The site on this bacterial cupin type-2 domain-containing protein poses an awkward chemical problem. It is built mostly from loops, with prolines and aliphatic side chains scattered among charged groups and exposed backbone. A binder has to cover the greasy patches while giving partners to the polar atoms it takes away from water.

The target sequence was: MVMEAPVNLRLAQHSEIMGRHGDGERWAERLIDDGRNLAVWISAPPGTPPDPHIHPDFNEWWIALDGRTQWQIGQYEPVLSEWGDIVMAPAGFAHDIQPKVGVQAIRFGVTHPNSNHNIKGIAPCRLIPVDEGQTNPNLVHTSLKALVERNGTNSNWTEVAVSDERNYATYTHDIPATSSGPTSHPKENRWWVVLQGSVRWSIDGEDAVTAGPGDVVFVEQGRTYSFATTGDEASIRVTIAAPSSIIPAN

The starting design, a 67-residue minibinder, was: MKLALLYARDMVESFREAGFVVESSKVELLRNDEGRPYYHVTIRAKTPDGQAFTLNVKLRKGFTLRR

Modelled complex:
């Protein structure tokens, strides 16, 4: 008996997702499934056996959450992620994912809805496409700590982490009381993962929702919304948008 | 087109160095549903264990390459 739970909820809370499952078990919940992306919250304990494989048609990338996970991506040195890092396996790069620290090592993986996990092996890929005008997107490893160290905590800033045919994903750091909107996106859904602080979304016709660390917010195309960093702490979030030019996903 | 061919060649060389069998590669200039040009790279290959697959990559005009 397998029923697909509702996806693309206005708010998916870290505490509720984690509270539905036992510690130290492997489990997954689909949170975003909108034709462009399938985004899956995955919990696995340390000791998961190696399973290197390739996605030939698309970049796959993850936001690291609870615990620490070791990533073997192509021929790069292994990465041991921390909270809020982004790890990417570009199309054609083999990847192997081994949770190392924490009872529930969590990754929020962004893949294609029609992904194929049956192509096994490790193949090095040496060149990474970068859209014109972009500064250092699509790194195998983007360290949130390094971004905060580079940009500081006393200003608003944005850093592009993913820029490819399916996604334009950015980190945004906003100081307290920063707000944006109202706005809408007639041709794309938009979603966010909050990594630090508190952010409130005001969505036309609905009660406001407030998201904290690990929470996921989704706004469907055409819906008018605004948001603000609340409380005394700066917020950090990853914003996942459609690319500035639309290329067929197939 | 020059960079799309370089990308395709680098991918083919990388797969072959890793023991994959590359059967074909192709780069085409196509247009998306909005009429914007892109390069479509198609590589057909087999893993060392003989599992066949096709790699499809779409590269927007004006892209660059990074290692």
């Amino acid at each position: 008996m397998v029923m697909e739970a509702p996806v693309n909820l206005r708010l998916a809370q870290h505490s509720e997702i984690m509270g539905r499952h036992g510690d130290g078990e492997r489990w997954a919940e689909r949170l975003i499934d909108d034709g462009r992306n399938l985004a899956v919250w995955i919990s696995a304990p340390p000791g998961t056996p190696p399973d290197p494989h390739i996605h030939p048609d698309f970049n796959e990338w993850w936001i690291a959450l609870d615990g620490r996970t070791q990533w073997q991506i192509g021929q790069y040195e292994p990465v041991l992620s921390e909270w809020g890092d982004i790890v990417m396996a570009p199309a054609g790069f083999a990847h192997d994912i081994q949770p190392k620290v924490g009872v529930q090592a969590i990754r929020f993986g962004v893949t294609h809805p029609n992904s194929n996990h049956n192509i096994k092996g490790i193949a090095p890929c040496r060149l990474i496409p970068v859209d014109e005008g972009q500064t250092n997107p699509n790194l195998v490893h983007t360290s949130l700590k390094a971004l905060v160290e580079r940009n500081g905590t006393n200003s608003n800033w944005t850093e592009v982490a993913v820029s490819d045919e399916r996604n334009y994903a950015t980190y945004t750091h906003d100081i307290p009381a920063t707000s944006s909107g109202p706005t809408s996106h007639p041709k794309e859904n938009r979603w966010w993962v909050v990594l630090q602080g508190s952010v409130r979304w005001s969505i036309d016709g609905e009660d406001a929702v407030t998201a904290g660390p690990g929470d996921v917010v989704f706004v469907e195309q055409g819906r008018t919304y605004s948001f603000a960093t609340t409380g005394d702490e700066a917020s950090i979030r990853v914003t996942i948008a459609a690319p500035s030019s639309i290329i067929p996903a197939n | 087109m020059k960079l799309a061919l370089l990308y395709a060649r680098d991918m083919v060389e990388s797969f072959r160095e890793a023991g994959f069998v590359v059967e074909s590669s192709k780069v085409e200039l196509l247009r998306n549903d909005e009429g914007r040009p892109y390069y479509h790279v198609t590589i057909r290959a087999k893993t060392p264990d003989g599992q066949a697959f096709t790699l499809n990559v779409k590269l927007r005009k004006g892209f660059t390459l990074r290692r």

Nobody measured binding here, and every structure and outcome described is a computed prediction.

In the starting model, the binder's helix lay along target residues A123 to P129, its third strand crossed target P56 and D57, and its fourth strand paired with the backbone of target I128 and V130. Each step applied several changes to the parent, the best design up to that point.

Step 1 made the binder changes E17D, R36A and G62I. On the helix, E17 had formed a salt bridge with target R126, while R36 in the second strand had no steady partner and loop residue G62 grazed target E132. The variant came out far behind in the prediction. It had no reliable placement on the target, so new contacts could not be read. A shorter acid or a stiffer loop may have been responsible.

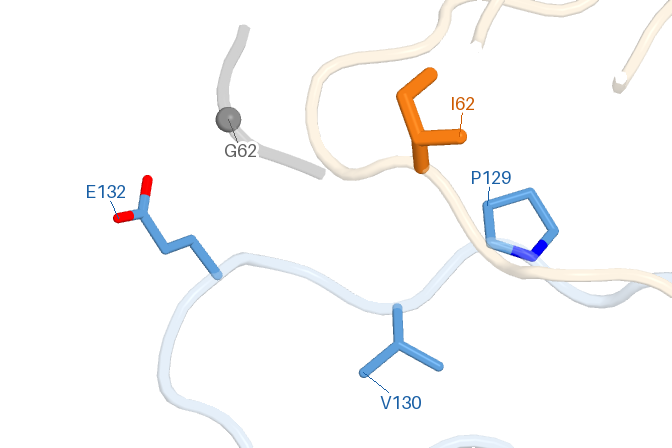
G62I, overlaid on the parent's pose near target P129, V130 and E132, with the old residue gray, the new one orange and the target's residues blue. These views use one predicted model apiece and draw its polar contacts as dashes; the text follows the consensus of the predictions, so the two can differ.

Step 2 paired Y38W in the second strand with V57M in the third. Y38 had brushed target P248, and V57 had been just within reach of target P56 and A91. Together the changes were expected to hurt. The docking became uncertain, and such faint original contacts offered little explanation.

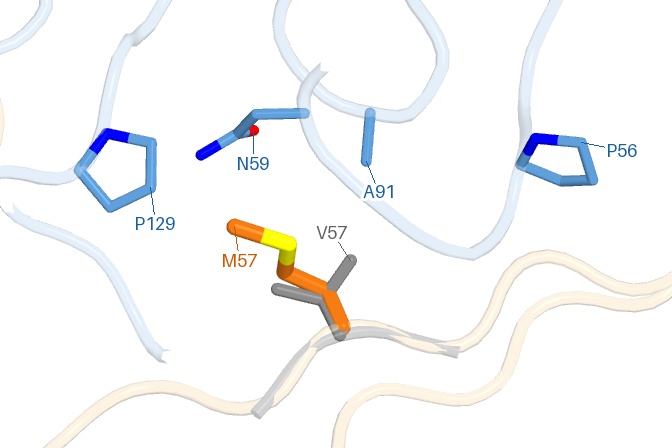
V57M beside target P56, N59, A91 and P129.

Step 3 kept every charge, with D10E, E34D and K58R. Helix residue D10 had made a salt bridge to target R126 and rested against L127. E34, in a loop, had no lasting contact, and K58 in the third strand only skimmed target E165. This design fell behind the parent in the prediction and found no settled position. Side-chain length or shape may therefore matter at one of these sites even when charge is preserved.

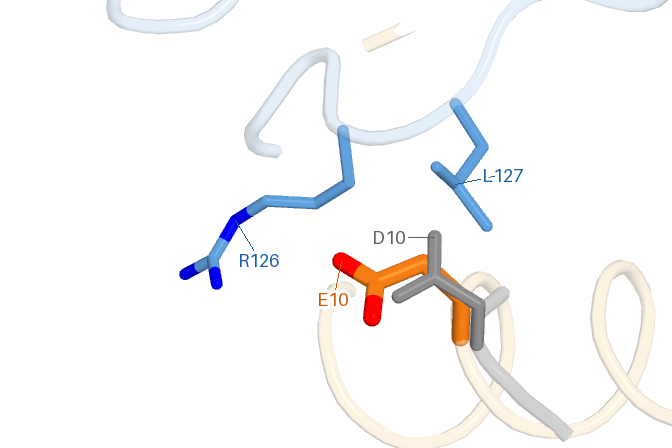
D10E with target R126 and L127.

Step 4 combined F53Y and R67E. F53, in the third strand, had leaned on target I119, and the terminal R67 lay against target R126 despite their like charges. The prediction put the pair far behind, with no dependable complex to inspect. Reversing the charge might have relieved a repulsion, but any such gain was apparently outweighed by the added hydroxyl or the loss of arginine's packing.

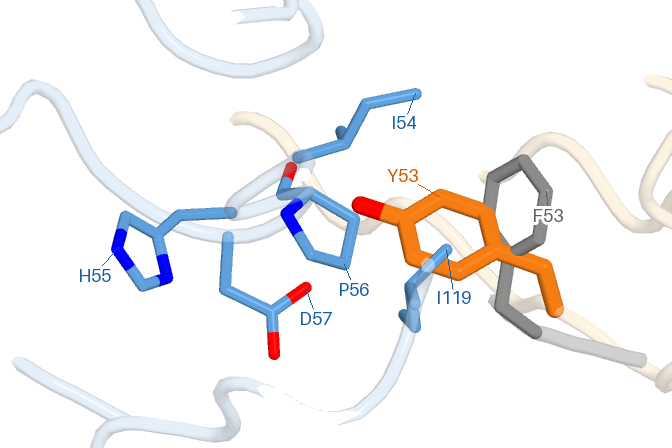
F53Y, overlaid on the parent's pose, among target I54, P56, D57 and I119.

Step 5 made K58R and R60P in the third strand. K58 had grazed target E165, whereas R60 had a salt bridge to target D131, a hydrogen bond to the S245 backbone and contact with I247. These changes were expected to hurt, and the binder's position became unclear. Proline cannot supply arginine's polar contacts and tends to disrupt strands, which made it the likelier culprit.

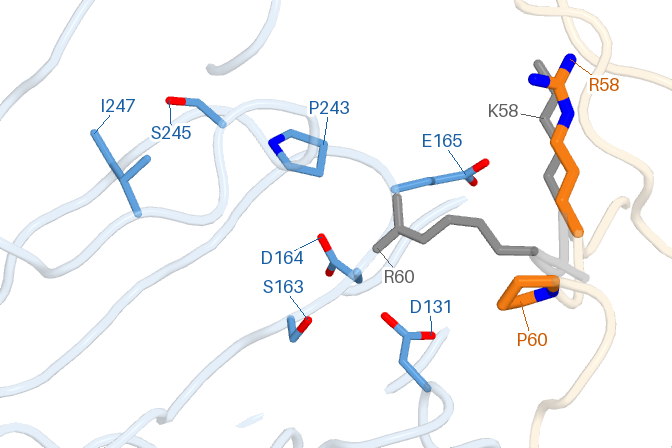
R60P and K58R near target D131, E165, S245 and I247.

Step 6 introduced E17A and F53W, replacing the acid paired with target R126 and the ring resting on target I119. The result came out far behind in the prediction. No trustworthy arrangement emerged, so the missing charge could not be separated from the possible cost of fitting a larger indole.

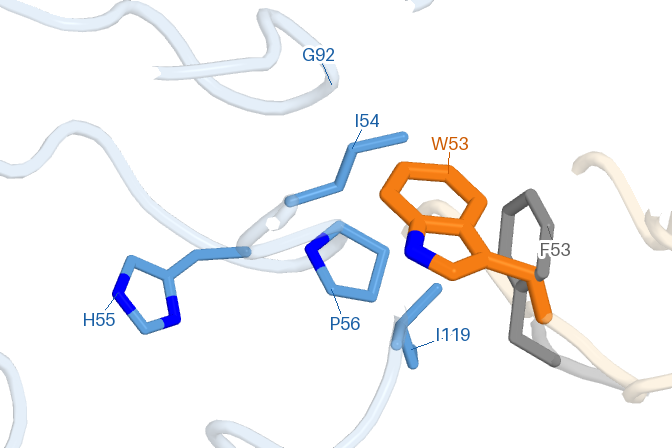
F53W, superimposed on the parent's pose, with target I54, P56, G92 and I119.

Step 7 tried F53Y with T64V. F53 had contacted target I119, and T64 in the fourth strand had hydrogen-bonded to the backbone of target V130 through both its main chain and its side chain. The combination was expected to hurt, and it left the complex poorly defined. Valine has threonine's shape without its hydroxyl, so a lost hydrogen bond was plausible, though the tyrosine could also have contributed.

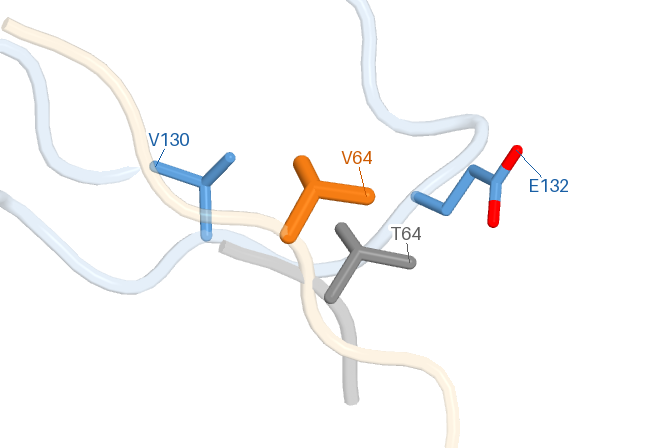
T64V next to target V130 and E132.

Step 8 changed neighbors in the third strand, with K58Y and L59I. K58 had lightly met target E165, and L59 had sat against target P129. The variant trailed the parent in the prediction, without a convincing binding mode. Isoleucine branches closer to the backbone and may have fitted the proline less well, or tyrosine may have suited the nearby acid less than lysine did.

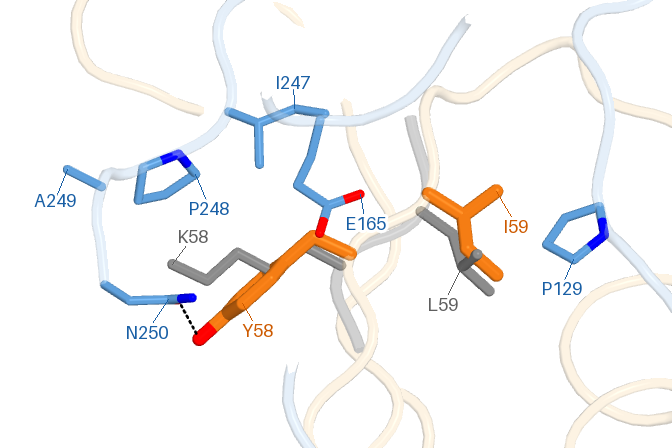
K58Y and L59I with target P129, E165, I247 and P248.

Step 9 brought in F15L, A18L and R60H. Helix residues F15 and A18 had both touched target A123, while R60 reached target D131, S245 and I247. The set was expected to hurt, and its contacts could not be assigned. Histidine is shorter than arginine and mostly neutral, so it probably could not keep the salt bridge, and redistributing bulk on the helix may have added to the cost.

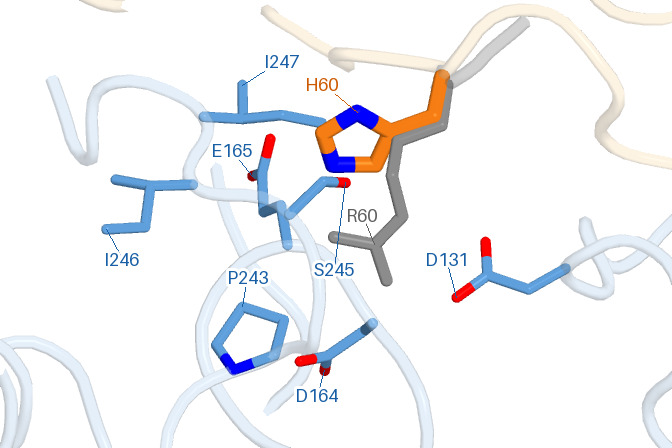
R60H, laid onto the parent's pose, near target D131, D164, S245 and I247.

Step 10 joined Q51N to T64V. Q51, in the third strand, had hydrogen-bonded to the backbone of target N118 and touched I119, while T64 held the backbone of target V130. This design came out behind in the prediction, with its placement in doubt. Both changes could have weakened side-chain bonds to target backbone, one by shortening an amide and the other by removing a hydroxyl.

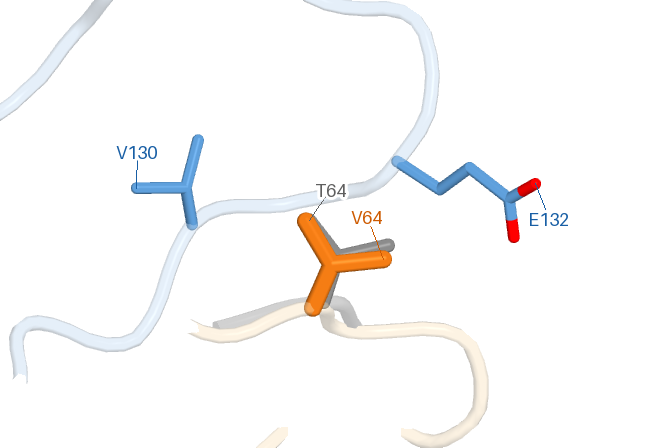
T64V alongside target V130 and E132.

Step 11 placed aromatics near the C terminus, with L59W and R67Y. L59 had lain against target P129, and R67 against target R126. The changes were expected to hurt badly. There was no credible geometry to interpret, although tryptophan may simply have been too large beside the paired strands.

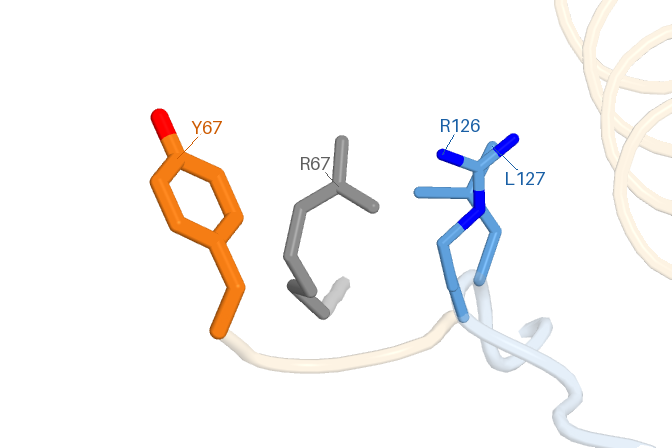
R67Y, overlaid on the parent's pose, beside target R126 and L127.

Step 12 made F15Y, E34D and A52E. F15 had rested on target A123, while neither E34 in the loop nor A52 in the third strand had a steady partner. The variant came out far ahead in the prediction and became the parent, carrying all three changes forward. Y15 kept the contact with target A123 and added a hydrogen bond to the G92 backbone, and binder M11 now reached target F93. D34 only brushed target N250, as E52 did target I119. The tyrosine seemed the likeliest contributor, since it satisfied a backbone group while preserving the ring's packing, but no variant isolated it.

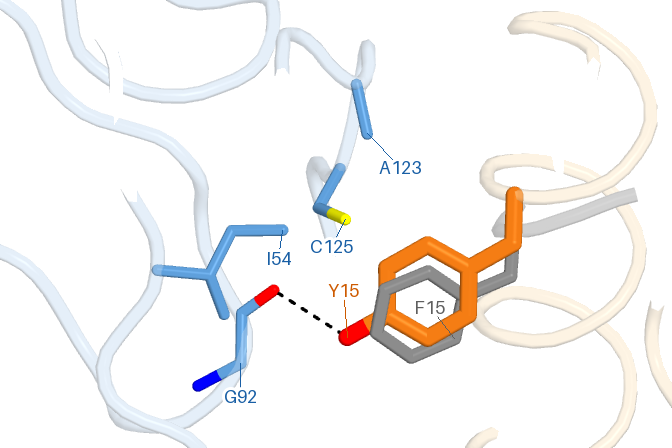
F15Y among target I54, G92, A123 and C125.

Step 13 applied A18I, Q51K and L55K to this parent. A18 had touched target A123, Q51 had bonded to the backbone of target N118 and K120, and L55 in the third strand had covered target P56. The prediction left this design far behind, with no well-defined docking. Putting a charge against the proline was a plausible cost, as were losing the glutamine amide and crowding the helix.

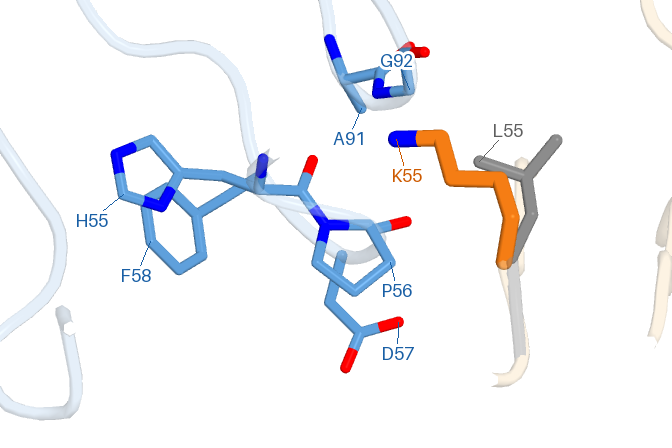
L55K, superimposed on the parent's pose, near target P56, D57, A91 and G92.

Step 14 combined E17P and D34L. In the parent, E17 no longer paired with target R126 and merely skimmed P124, while D34 grazed target N250. The pair was expected to help, and both changes passed into the new parent. L34 settled against target I246 and P248, P17 had no steady contact, and binder D10 gained packing against target R126. Leucine probably suited that nonpolar patch better than an acid had. Proline usually strains a helix, and whether it helped here or was just tolerated remained unresolved.

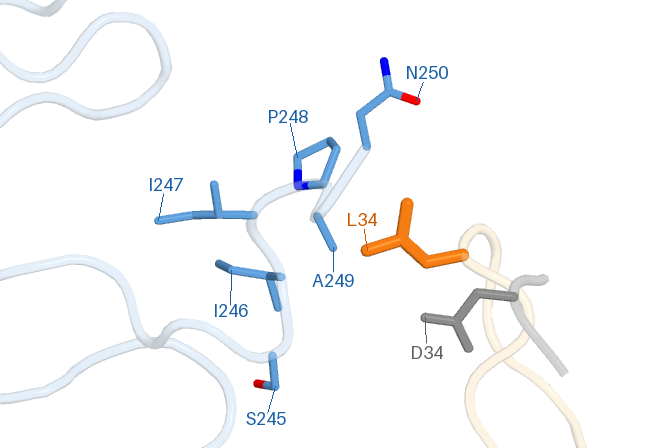
D34L with target I246, P248 and N250.

Step 15 tried R36Q, N56M and R67V. By then R36 lay against target S245 and hydrogen-bonded to the backbone of S244 and S245. N56, in the third strand, bonded to target P56 and D57, while R67 only flanked target Y76, R126 and L127. These changes were expected to hurt severely, and the model could not place the binder reliably. Methionine cannot reproduce asparagine's side-chain hydrogen bond, and glutamine may have fallen short of the backbone that arginine reached.

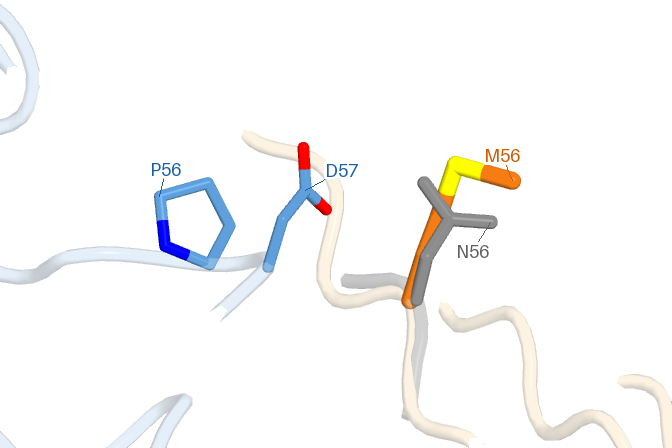
N56M, laid onto the parent's pose, beside target P56 and D57.

Step 16 made L34D, K58R and R67E. L34 had covered target I246 and P248, K58 now rested on target E165, and R67 had faint contact with target Y76, R126 and L127. The variant came out far behind in the prediction. R58 gained a salt bridge to target E165, but D34 had no steady partner and E67 remained peripheral. Elsewhere, binder Y15 lost contact with target C125, binder N56 lost its backbone bond to target D57, and binder R66 lost its bond to target P137. The new ion pair apparently could not make up for the uncovered nonpolar patch and this wider loosening.

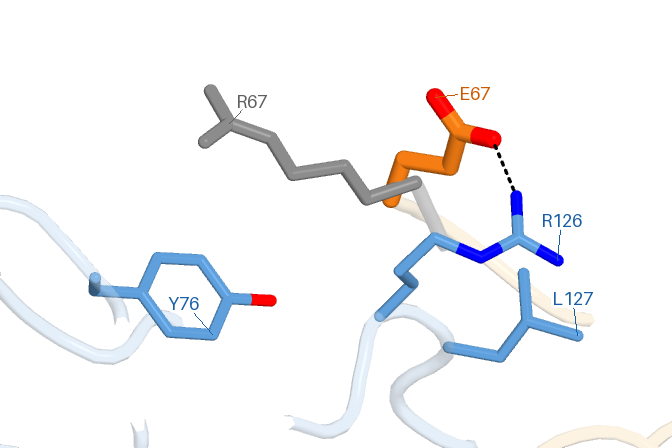
R67E near target Y76, R126 and L127.

The best design was the one from step 14, which differed from the start by F15Y, E17P, E34L and A52E. It came out far ahead of the starting design in the prediction, with a confidently modelled interface.

Its sequence was: MKLALLYARDMVESYRPAGFVVESSKVELLRNDLGRPYYHVTIRAKTPDGQEFTLNVKLRKGFTLRR

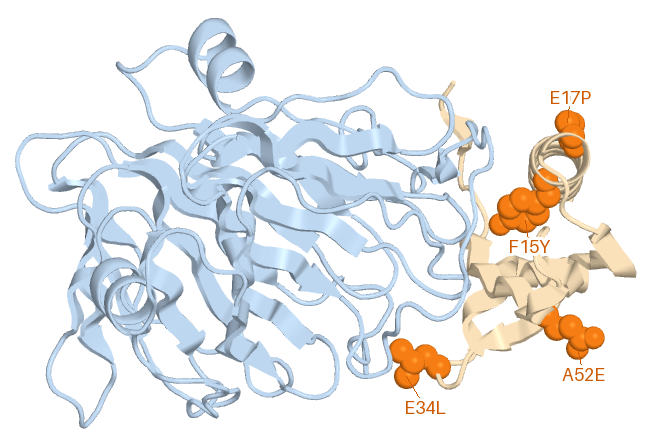
The whole final complex, with the target pale blue, the binder pale orange and the side chains that differ from the start as orange spheres.

Against this target, the predictions favored nonpolar packing supported by hydrogen bonds to exposed backbone. On the binder's helix, that meant a tyrosine at 15 to reach target G92, a methionine at 11 against target F93 and C125, and an aspartate at 10 beside target R126. Hydrophobic side chains at binder positions 34, 53, 55 and 59 covered, respectively, the target's I246 and P248 patch, I119, P56 and P129. The polar anchors were binder Q51 and N56, with amides directed at target N118 and D57, and binder R36 and R60, with long cationic side chains reaching target S245 and D131. Binder T64 and R66 held the strand pairing with target V130 and I128.

The predictions disfavored designs that shortened or removed those anchors, enlarged the side chain at binder position 53 or 59, or replaced a packing leucine with a charge. Every variant that replaced binder R67 also fell far behind, which its modest contacts did not explain. Because the changes always came in groups, these preferences are firmer as an overall pattern than as rules for any single position.